# Mutations in a minibinder against a Pleosporales AA1-like domain-containing protein

The target is an AA1-like domain-containing protein from Pleosporales.

Target sequence: MQFSTILASTVLAFATGITAAPTPGQVTLRIFNDQSGINSEATIAADGKPNYITTIFANTAIGNAGFVGTSAQLVQFSDTTKCTLVNQNGWNWTIELDGRSKNFADLDGDVTKPIPTWIGGFTFQCSQA

Starting binder sequence: GPPRYINDDAIRFLRRMARWELNNGGVEAAIEFSRETFPDPDQAEQARRILEEVIREWERERQ

In silico complex, binder last:
Amino acid sequence: MQFSTILASTVLAFATGITAAPTPGQVTLRIFNDQSGINSEATIAADGKPNYITTIFANTAIGNAGFVGTSAQLVQFSDTTKCTLVNQNGWNWTIELDGRSKNFADLDGDVTKPIPTWIGGFTFQCSQA
Amino acid sequence: GPPRYINDDAIRFLRRMARWELNNGGVEAAIEFSRETFPDPDQAEQARRILEEVIREWERERQ
Repeated sequence: MQFSTILASTVLAFATGITAAPTPGQVTLRIFNDQSGINSEATIAADGKPNYITTIFANTAIGNAGFVGTSAQLVQFSDTTKCTLVNQNGWNWTIELDGRSKNFADLDGDVTKPIPTWIGGFTFQCSQA
Repeated sequence: GPPRYINDDAIRFLRRMARWELNNGGVEAAIEFSRETFPDPDQAEQARRILEEVIREWERERQ
């Protein structure tokens, strides 16, 4: 019976058709809504490309609750990681995060009490060394 | 390399949420919250010190 051999050959052909490039490091972003007590995470490649919040947090607690957050945290990153959350739907707004001095940020800038912020119009992008 | 620090935004967040946990679940809930939020060993040590201050303040308010 040679049926299984043919399937194995097909799988190997697909595997050899992909040229291995250096894999960019990964960054994991956690979004909190500390008024509702929920949080969830999303992981992206640190390749500089924009990632829509509605895509990477889809089917997560934050996404299922409507993409509202109060704080953002880098949870998986390197010392050279540089990230932004950028509003793509409305006025220009950029929140910076990095792997050294600012791996946690309030989303609304209120130092005394966080105001829940809709981030469904944002992109998240990171680079690292 | 140098240890990863908790920045001012994270400190304010930790203090606010720890007080909520203390009021609603006591010391054990606040400790668990801190561990889950800051898994990095350097940040976890800093968070523990901050949490000890918050617990002491909370206990004094209840006397």

All structures and changes in binding described here are computational predictions, not measurements.

1. In the binder's opening loop, Arg4 forms a salt bridge with the target's Asp79, lies against its Phe77 and hydrogen-bonds to that residue's backbone. What does Arg4Val do? The modelled interface deteriorates, and the starting design remains the running best. The mutant has no reliable placement on the target, probably because a short, neutral valine can supply neither the salt bridge nor the side-chain hydrogen bond.

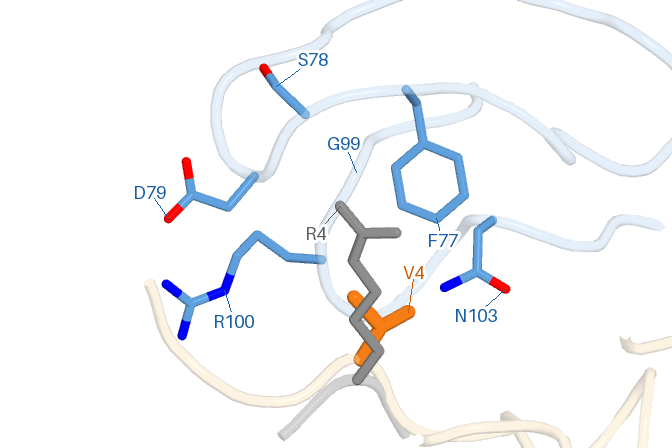
Arg4Val beside the target's Phe77, Asp79 and Arg100, with the old side chain gray, the new one orange and target residues blue, as in all close-ups. Here and below, any dashes link polar atoms that lie close in one sampled model; the discussion ignores those that don't recur across predictions.

2. Next door, binder Tyr5 only grazes the target's Asn103. How does Tyr5Lys fare? Predicted affinity is much higher, and this becomes the running best. Lys5 makes no lasting contact, but its neighbors shift. Arg4 moves its hydrogen bond from the backbone of target Phe77 to that of Gly99, Asn7 meets target Lys102, and Pro3 loses a backbone hydrogen bond to target Arg100. The benefit may come indirectly, from the loop settling differently.

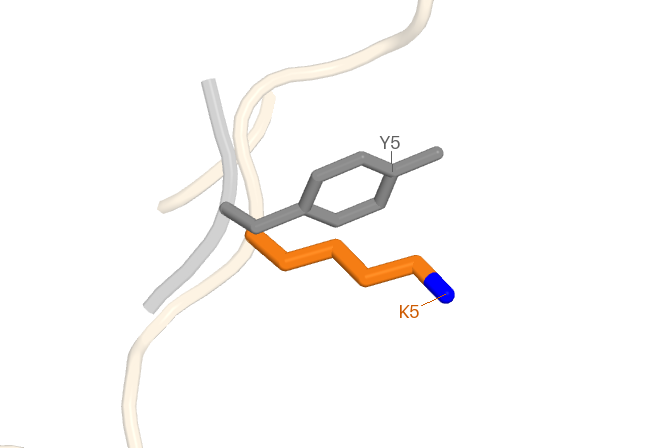
Tyr5Lys, with no target residue near enough to be drawn.

3. Binder Arg4 now engages the target's Phe77, Asp79 and Gly99, while lying near the like-charged Arg100. What follows from Arg4Pro? It is predicted to destabilize the complex severely, leaving no dependable binding mode. Like valine, proline lacks arginine's reach and charge, and it also constrains the backbone. Those costs apparently outweigh any relief from repulsion.

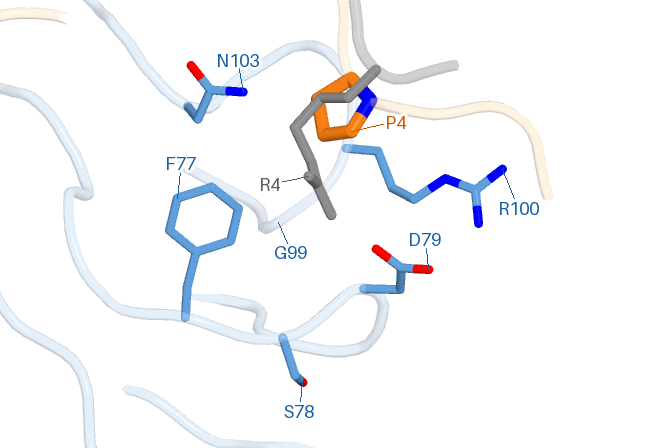
Arg4Pro near the target's Phe77, Asp79, Gly99 and Arg100.

4. On the binder's first helix, Phe13 rests against the target's Phe32, Asp34 and Phe104. What is the effect of Phe13Leu? The change is computed to be highly unfavorable, and the binder's position becomes uncertain. Leucine is hydrophobic too, but it probably cannot fill the space beside two target rings as a broad, flat phenyl group does.

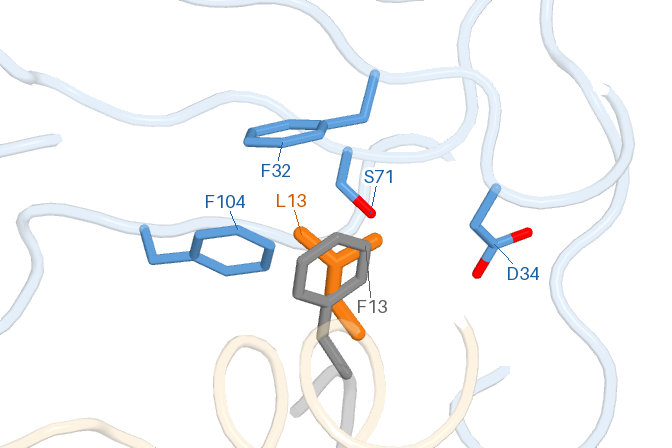
Phe13Leu among the target's Phe32, Asp34, Ser71 and Phe104.

5. Binder Glu36, on the second helix, hydrogen-bonds through its backbone to target Arg30. Loop residues Phe38 and Pro39 brush target Gln73 and Val75, respectively, and Gln43 on the third helix hydrogen-bonds to target Asn103. What comes of Glu36Gln/Phe38Tyr/Pro39Asp/Gln43Thr? The modelled interface deteriorates sharply, with no trustworthy arrangement of the two chains. Threonine may be too short to reach Asn103, but four simultaneous mutations leave the cause open.

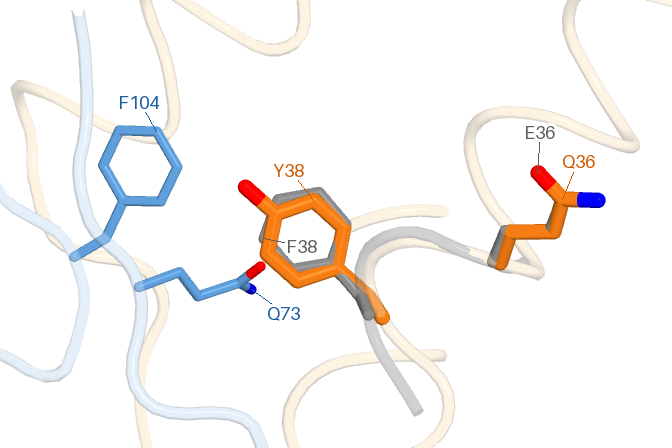
Glu36Gln/Phe38Tyr laid onto the earlier design's pose, with the target's Gln73 and Phe104.

6. Binder Ala10, on the first helix, sits against the target's Phe104. How does the complex respond to Ala10Asn? The mutation is predicted to impair binding greatly, and the model cannot place the binder with confidence. A methyl group suits close contact with an aromatic ring, whereas a larger, polar amide probably crowds the site and is costly to bury.

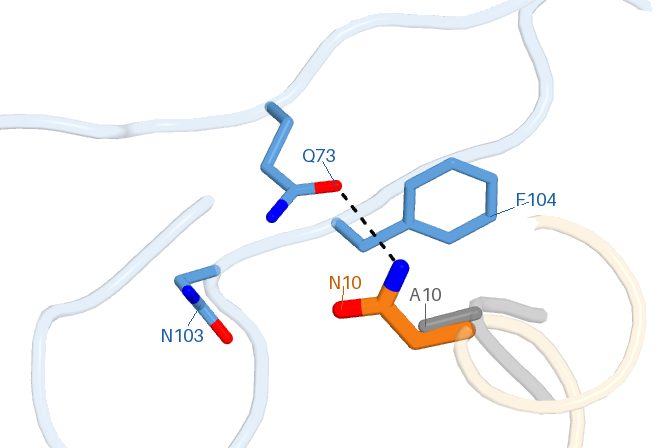
Ala10Asn near the target's Gln73, Asn103 and Phe104.

7. Binder Glu36 uses its backbone to bond with the target's Arg30. What happens with Glu36Leu alone? Predicted affinity is essentially unchanged, so the running best keeps glutamate. Leu36 makes the same hydrogen bond, which suggests that the side chain matters little to this contact.

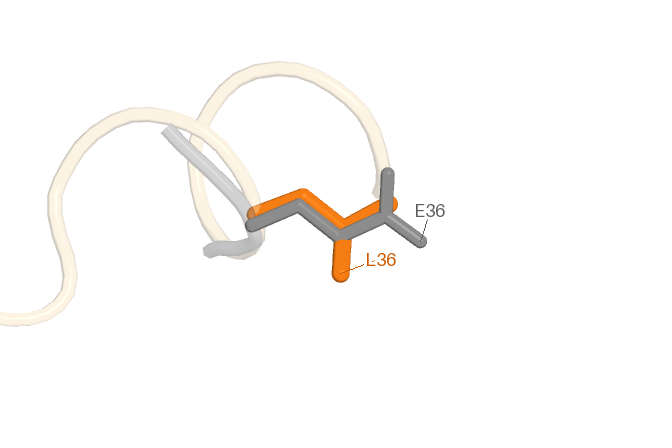
Glu36Leu, with no target residue within drawing range.

8. Just before the first helix, binder Asn7 touches target Lys102 and hydrogen-bonds to the backbone of target Phe104. What does Asn7Ser bring? Predicted affinity is far lower, and no convincing complex emerges. Serine can form hydrogen bonds, but its shorter side chain probably cannot meet the edge of the target's strand as the amide does.

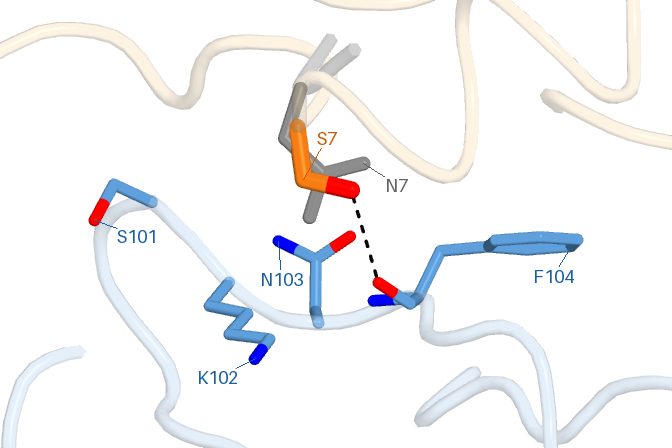
Asn7Ser beside the target's Lys102, Asn103 and Phe104.

9. Binder Pro2 makes a backbone hydrogen bond to target Arg100, and Asn7 contacts target Lys102 and Phe104. On the first helix, Arg12 touches target Val111 and bonds to its backbone, while Arg16 pairs with target Asp34 and lies against Pro114. How does Pro2Phe/Asn7Ser/Arg12Asn/Arg16Phe compare? It is computed to be very unfavorable, with no settled pose. Asn7Ser was damaging by itself, so the other mutations cannot be judged, although phenylalanine cannot replace Arg16's salt bridge.

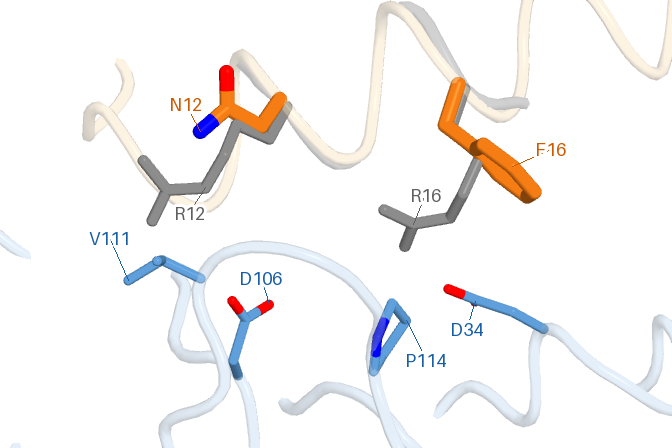
Arg12Asn/Arg16Phe laid onto the earlier design's pose, with the target's Asp34, Asp106, Val111 and Pro114.

10. Binder Arg4 pairs with target Asp79, Asn7 bonds to target Phe104, Phe13 lies against target Phe32 and Phe104, and Glu36 bonds to target Arg30. What results from Arg4Leu/Asn7Leu/Phe13Tyr/Glu36Ile? These are predicted to destabilize the complex strongly, and its geometry is uncertain. The leucines remove polar groups at two positions already shown to be sensitive, which could be explanation enough. The tyrosine's own effect is unknown.

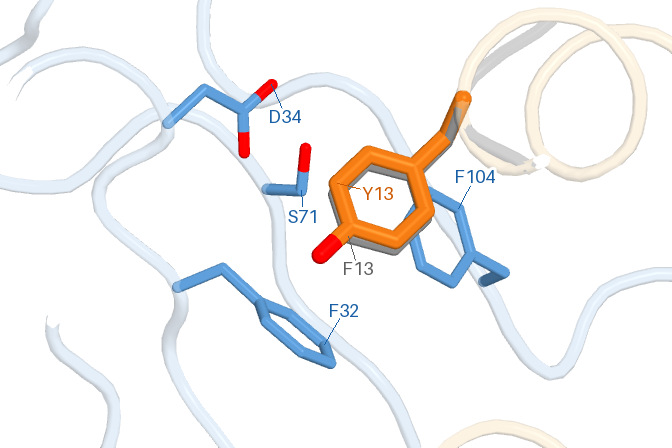
Phe13Tyr laid onto the earlier design's pose, with the target's Phe32, Asp34, Ser71 and Phe104.

11. Near the binder's N-terminus, the backbone of Pro2 hydrogen-bonds to the target's Arg100. What difference does Pro2Val make? Predicted affinity is lower, and proline stays. Val2 keeps the hydrogen bond, so the contacts do not explain the decline. Proline's ring may help hold the end of the chain in shape.

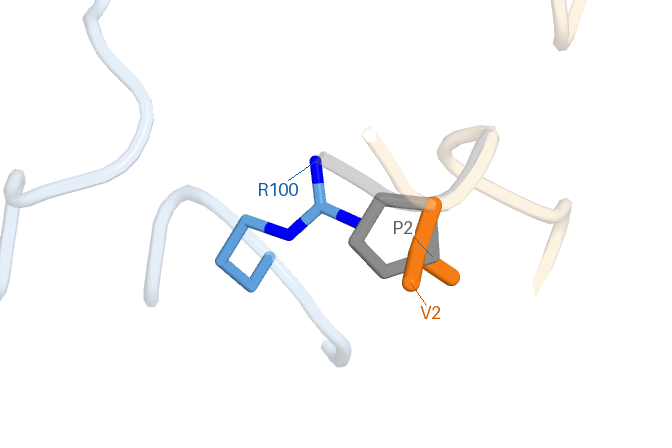
Pro2Val next to the target's Arg100.

12. Binder Arg4 contacts target Phe77, Asp79 and Gly99, Arg12 bonds to target Val111, Phe13 meets the target's two phenylalanines, and Gln43 bonds to target Asn103. Where does Arg4Ile/Arg12Lys/Phe13Tyr/Gln43Asp lead? The modelled interface deteriorates badly, and the binder has no well-defined position. Losing Arg4's salt bridge is again a plausible contributor, but no single mutation can be blamed.

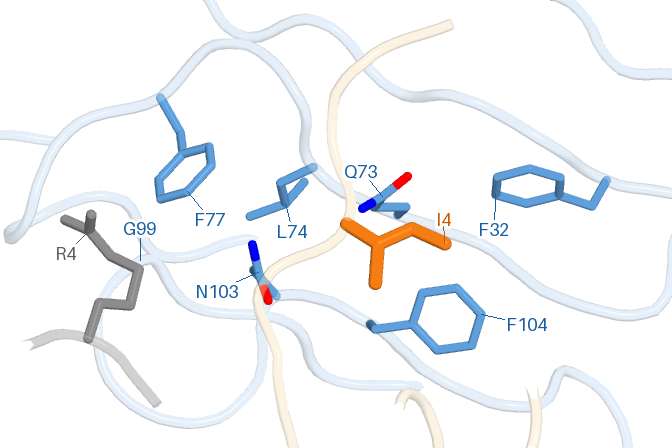
Arg4Ile laid onto the earlier design's pose, with target residues including Phe77, Gly99 and Asn103.

13. On the first helix, binder Asp9 lies along the target's Phe104, Ala105 and Asp106, bonding to the backbone of Asp106 despite their like charges. Binder Arg4 pairs with target Asp79, Glu36 bonds to target Arg30, and Phe38 skims target Gln73. What does Arg4Asn/Asp9Asn/Glu36Ala/Phe38Leu do? Binding is predicted to be heavily impaired, with no credible docking. Asn9 would remove a repulsion, but any benefit could be masked by the other changes, particularly the loss of Arg4.

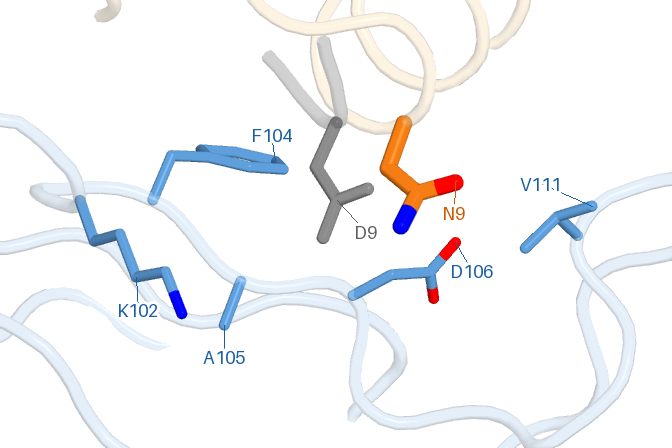
Asp9Asn near the target's Phe104, Ala105, Asp106 and Val111.

14. Binder Arg12 leans on the target's Val111 and hydrogen-bonds to its backbone. How does Arg12Lys fare on its own? Predicted affinity drops steeply. Lys12 still touches Val111, but the hydrogen bond is now made by binder Arg16, and binder Asp9 draws away from target Ala105 and Asp106. Since the charge is preserved, arginine's flat guanidinium group, with its several hydrogen-bond donors, seems to be what matters.

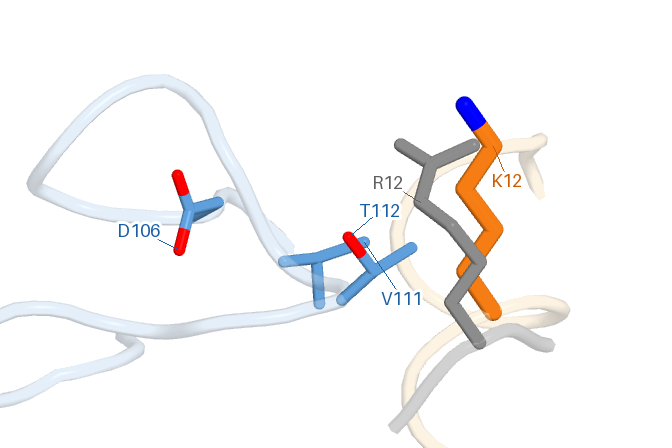
Arg12Lys beside the target's Asp106, Val111 and Thr112.

15. Binder Gln43 hydrogen-bonds to the target's Asn103. What is the result of Gln43Lys? It is computed to be strongly unfavorable, and the model finds no reliable fit. Glutamine's side chain can accept a hydrogen bond while lysine's can only donate, so lysine may be the wrong partner for Asn103.

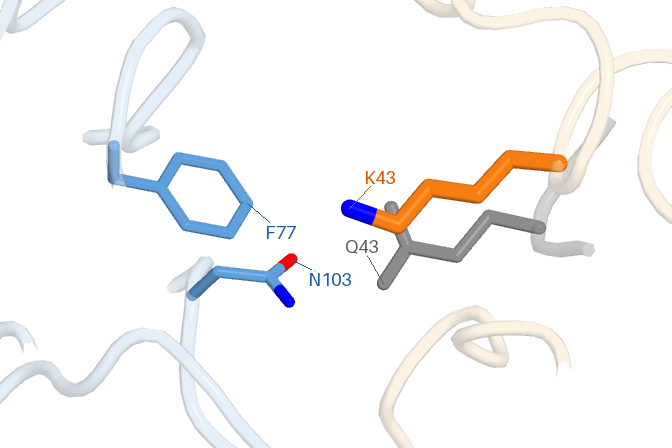
Gln43Lys near the target's Phe77 and Asn103.

16. Farther along the first helix, binder Trp20 has no persistent contact with the target. What does Trp20Lys change? The modelled interface improves, and the mutation joins Tyr5Lys in the running best. Lys20 hydrogen-bonds to the backbone of target Asp34. A long, flexible amine seems able to reach a partner that the indole did not, and its charge suits this acidic spot.

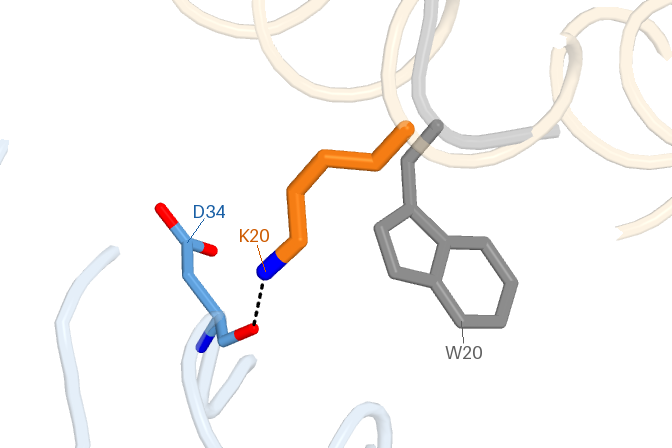
Trp20Lys beside the target's Asp34.

17. Binder Pro2 touches and bonds to target Arg100, Arg4 pairs with target Asp79, Met17 on the first helix rests against target Asp34, and Pro39 just reaches target Val75. How does Pro2Asp/Arg4Thr/Met17His/Pro39Val turn out? A large destabilization of the complex is predicted, and the binding mode is unresolved. Positions 2 and 4 both suffered from single substitutions earlier, making them likely contributors. Little can be concluded about the other two.

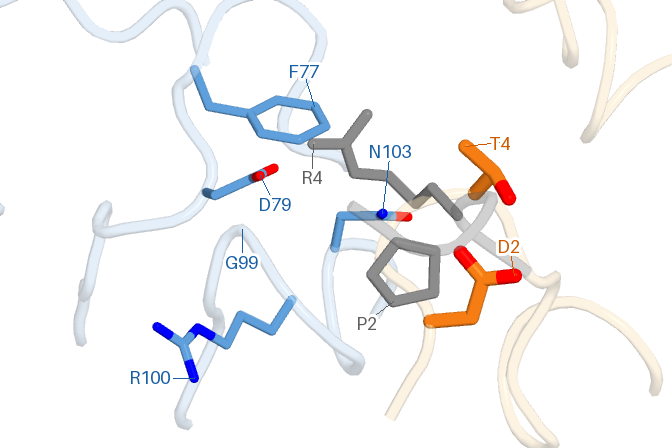
Pro2Asp/Arg4Thr near the target's Phe77, Asp79, Gly99 and Arg100.

18. Binder Ile6, in the opening loop, and Ala18, on the first helix, make no regular target contact. Pro39 grazes target Val75, and Gln43 bonds to target Asn103. What comes of Ile6Leu/Ala18Gly/Pro39Thr/Gln43Glu? The set is predicted to improve binding, and all four enter the running best. Glu43 keeps the hydrogen bond, while the other three have no stable contact with the target. Binder Asn7 loses touch with target Lys102, as does Phe13 with target Asp34. The contacts offer no clear reason for the gain.

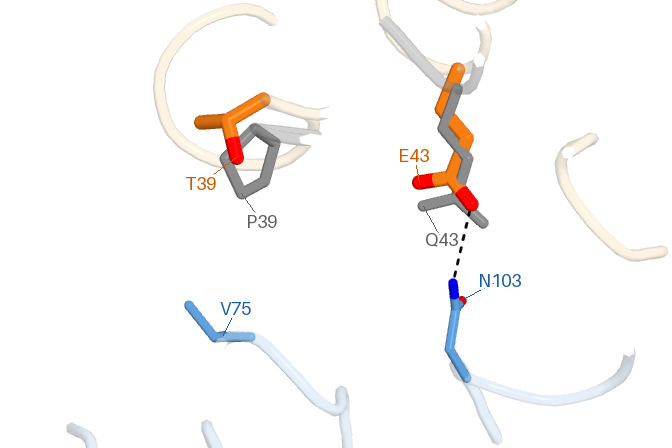
Pro39Thr/Gln43Glu with the target's Val75 and Asn103.

19. Binder Glu43 now holds the hydrogen bond to the target's Asn103. What happens on reverting it with Glu43Gln? The modelled interface is about as good as before, and the running best keeps glutamate. Gln43 makes the same bond, while Phe13 regains target Asp34 and Asp9 loses target Phe104. Either side chain seems to serve, so the preceding gain probably owes more to the other three mutations.

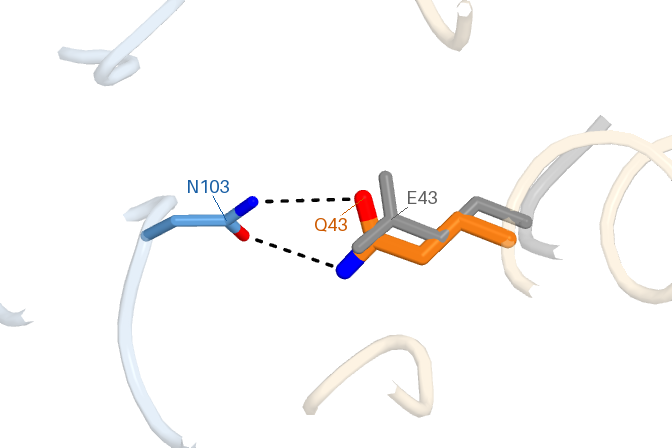
Glu43Gln beside the target's Asn103.

The best design overall is mutant 18, which carries Tyr5Lys/Ile6Leu/Ala18Gly/Trp20Lys/Pro39Thr/Gln43Glu. Its interface is modelled with confidence, and its predicted affinity is far higher than that of the starting design.

Final binder sequence: GPPRKLNDDAIRFLRRMGRKELNNGGVEAAIEFSRETFTDPDEAEQARRILEEVIREWERERQ

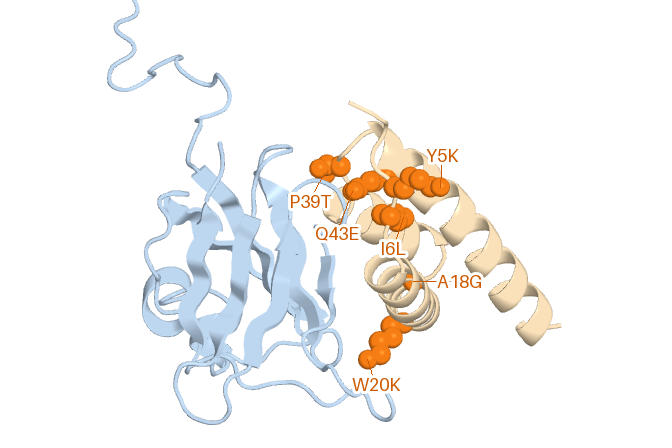
The whole final complex, with the target pale blue, the binder pale orange and the side chains that differ from the start as orange spheres.

For this target, the predictions favor a snug nonpolar center surrounded by specific polar contacts. At the center, the target's Phe32 and Phe104 are best met by phenylalanine at binder position 13, with a small alanine at 10 against Phe104. Asparagine at 7 and aspartate at 9 bond to the target's backbone at Phe104 and Asp106, although position 9 was never changed alone.

Around this center, the predictions favor long, basic side chains facing the target's aspartates. In the final model, binder Arg4, Arg12 and Arg16 form salt bridges with Asp79, Asp106 and Asp34, respectively, and Lys20 bonds to the backbone of Asp34. Proline is preferred at binder position 2, beside target Arg100, and either glutamine or glutamate at 43, opposite target Asn103. Lysine is favored over tyrosine at 5, apparently indirectly, while 36 tolerates leucine.

The predictions argue against replacing the binder's Arg4, shortening Asn7, putting a larger polar group at 10 or placing lysine at 43. Even the conservative-looking Arg12Lys and Phe13Leu are computed to be very costly. The predicted gains come from mutants that change residues with little or no target contact while preserving the chemistry of the main contacts.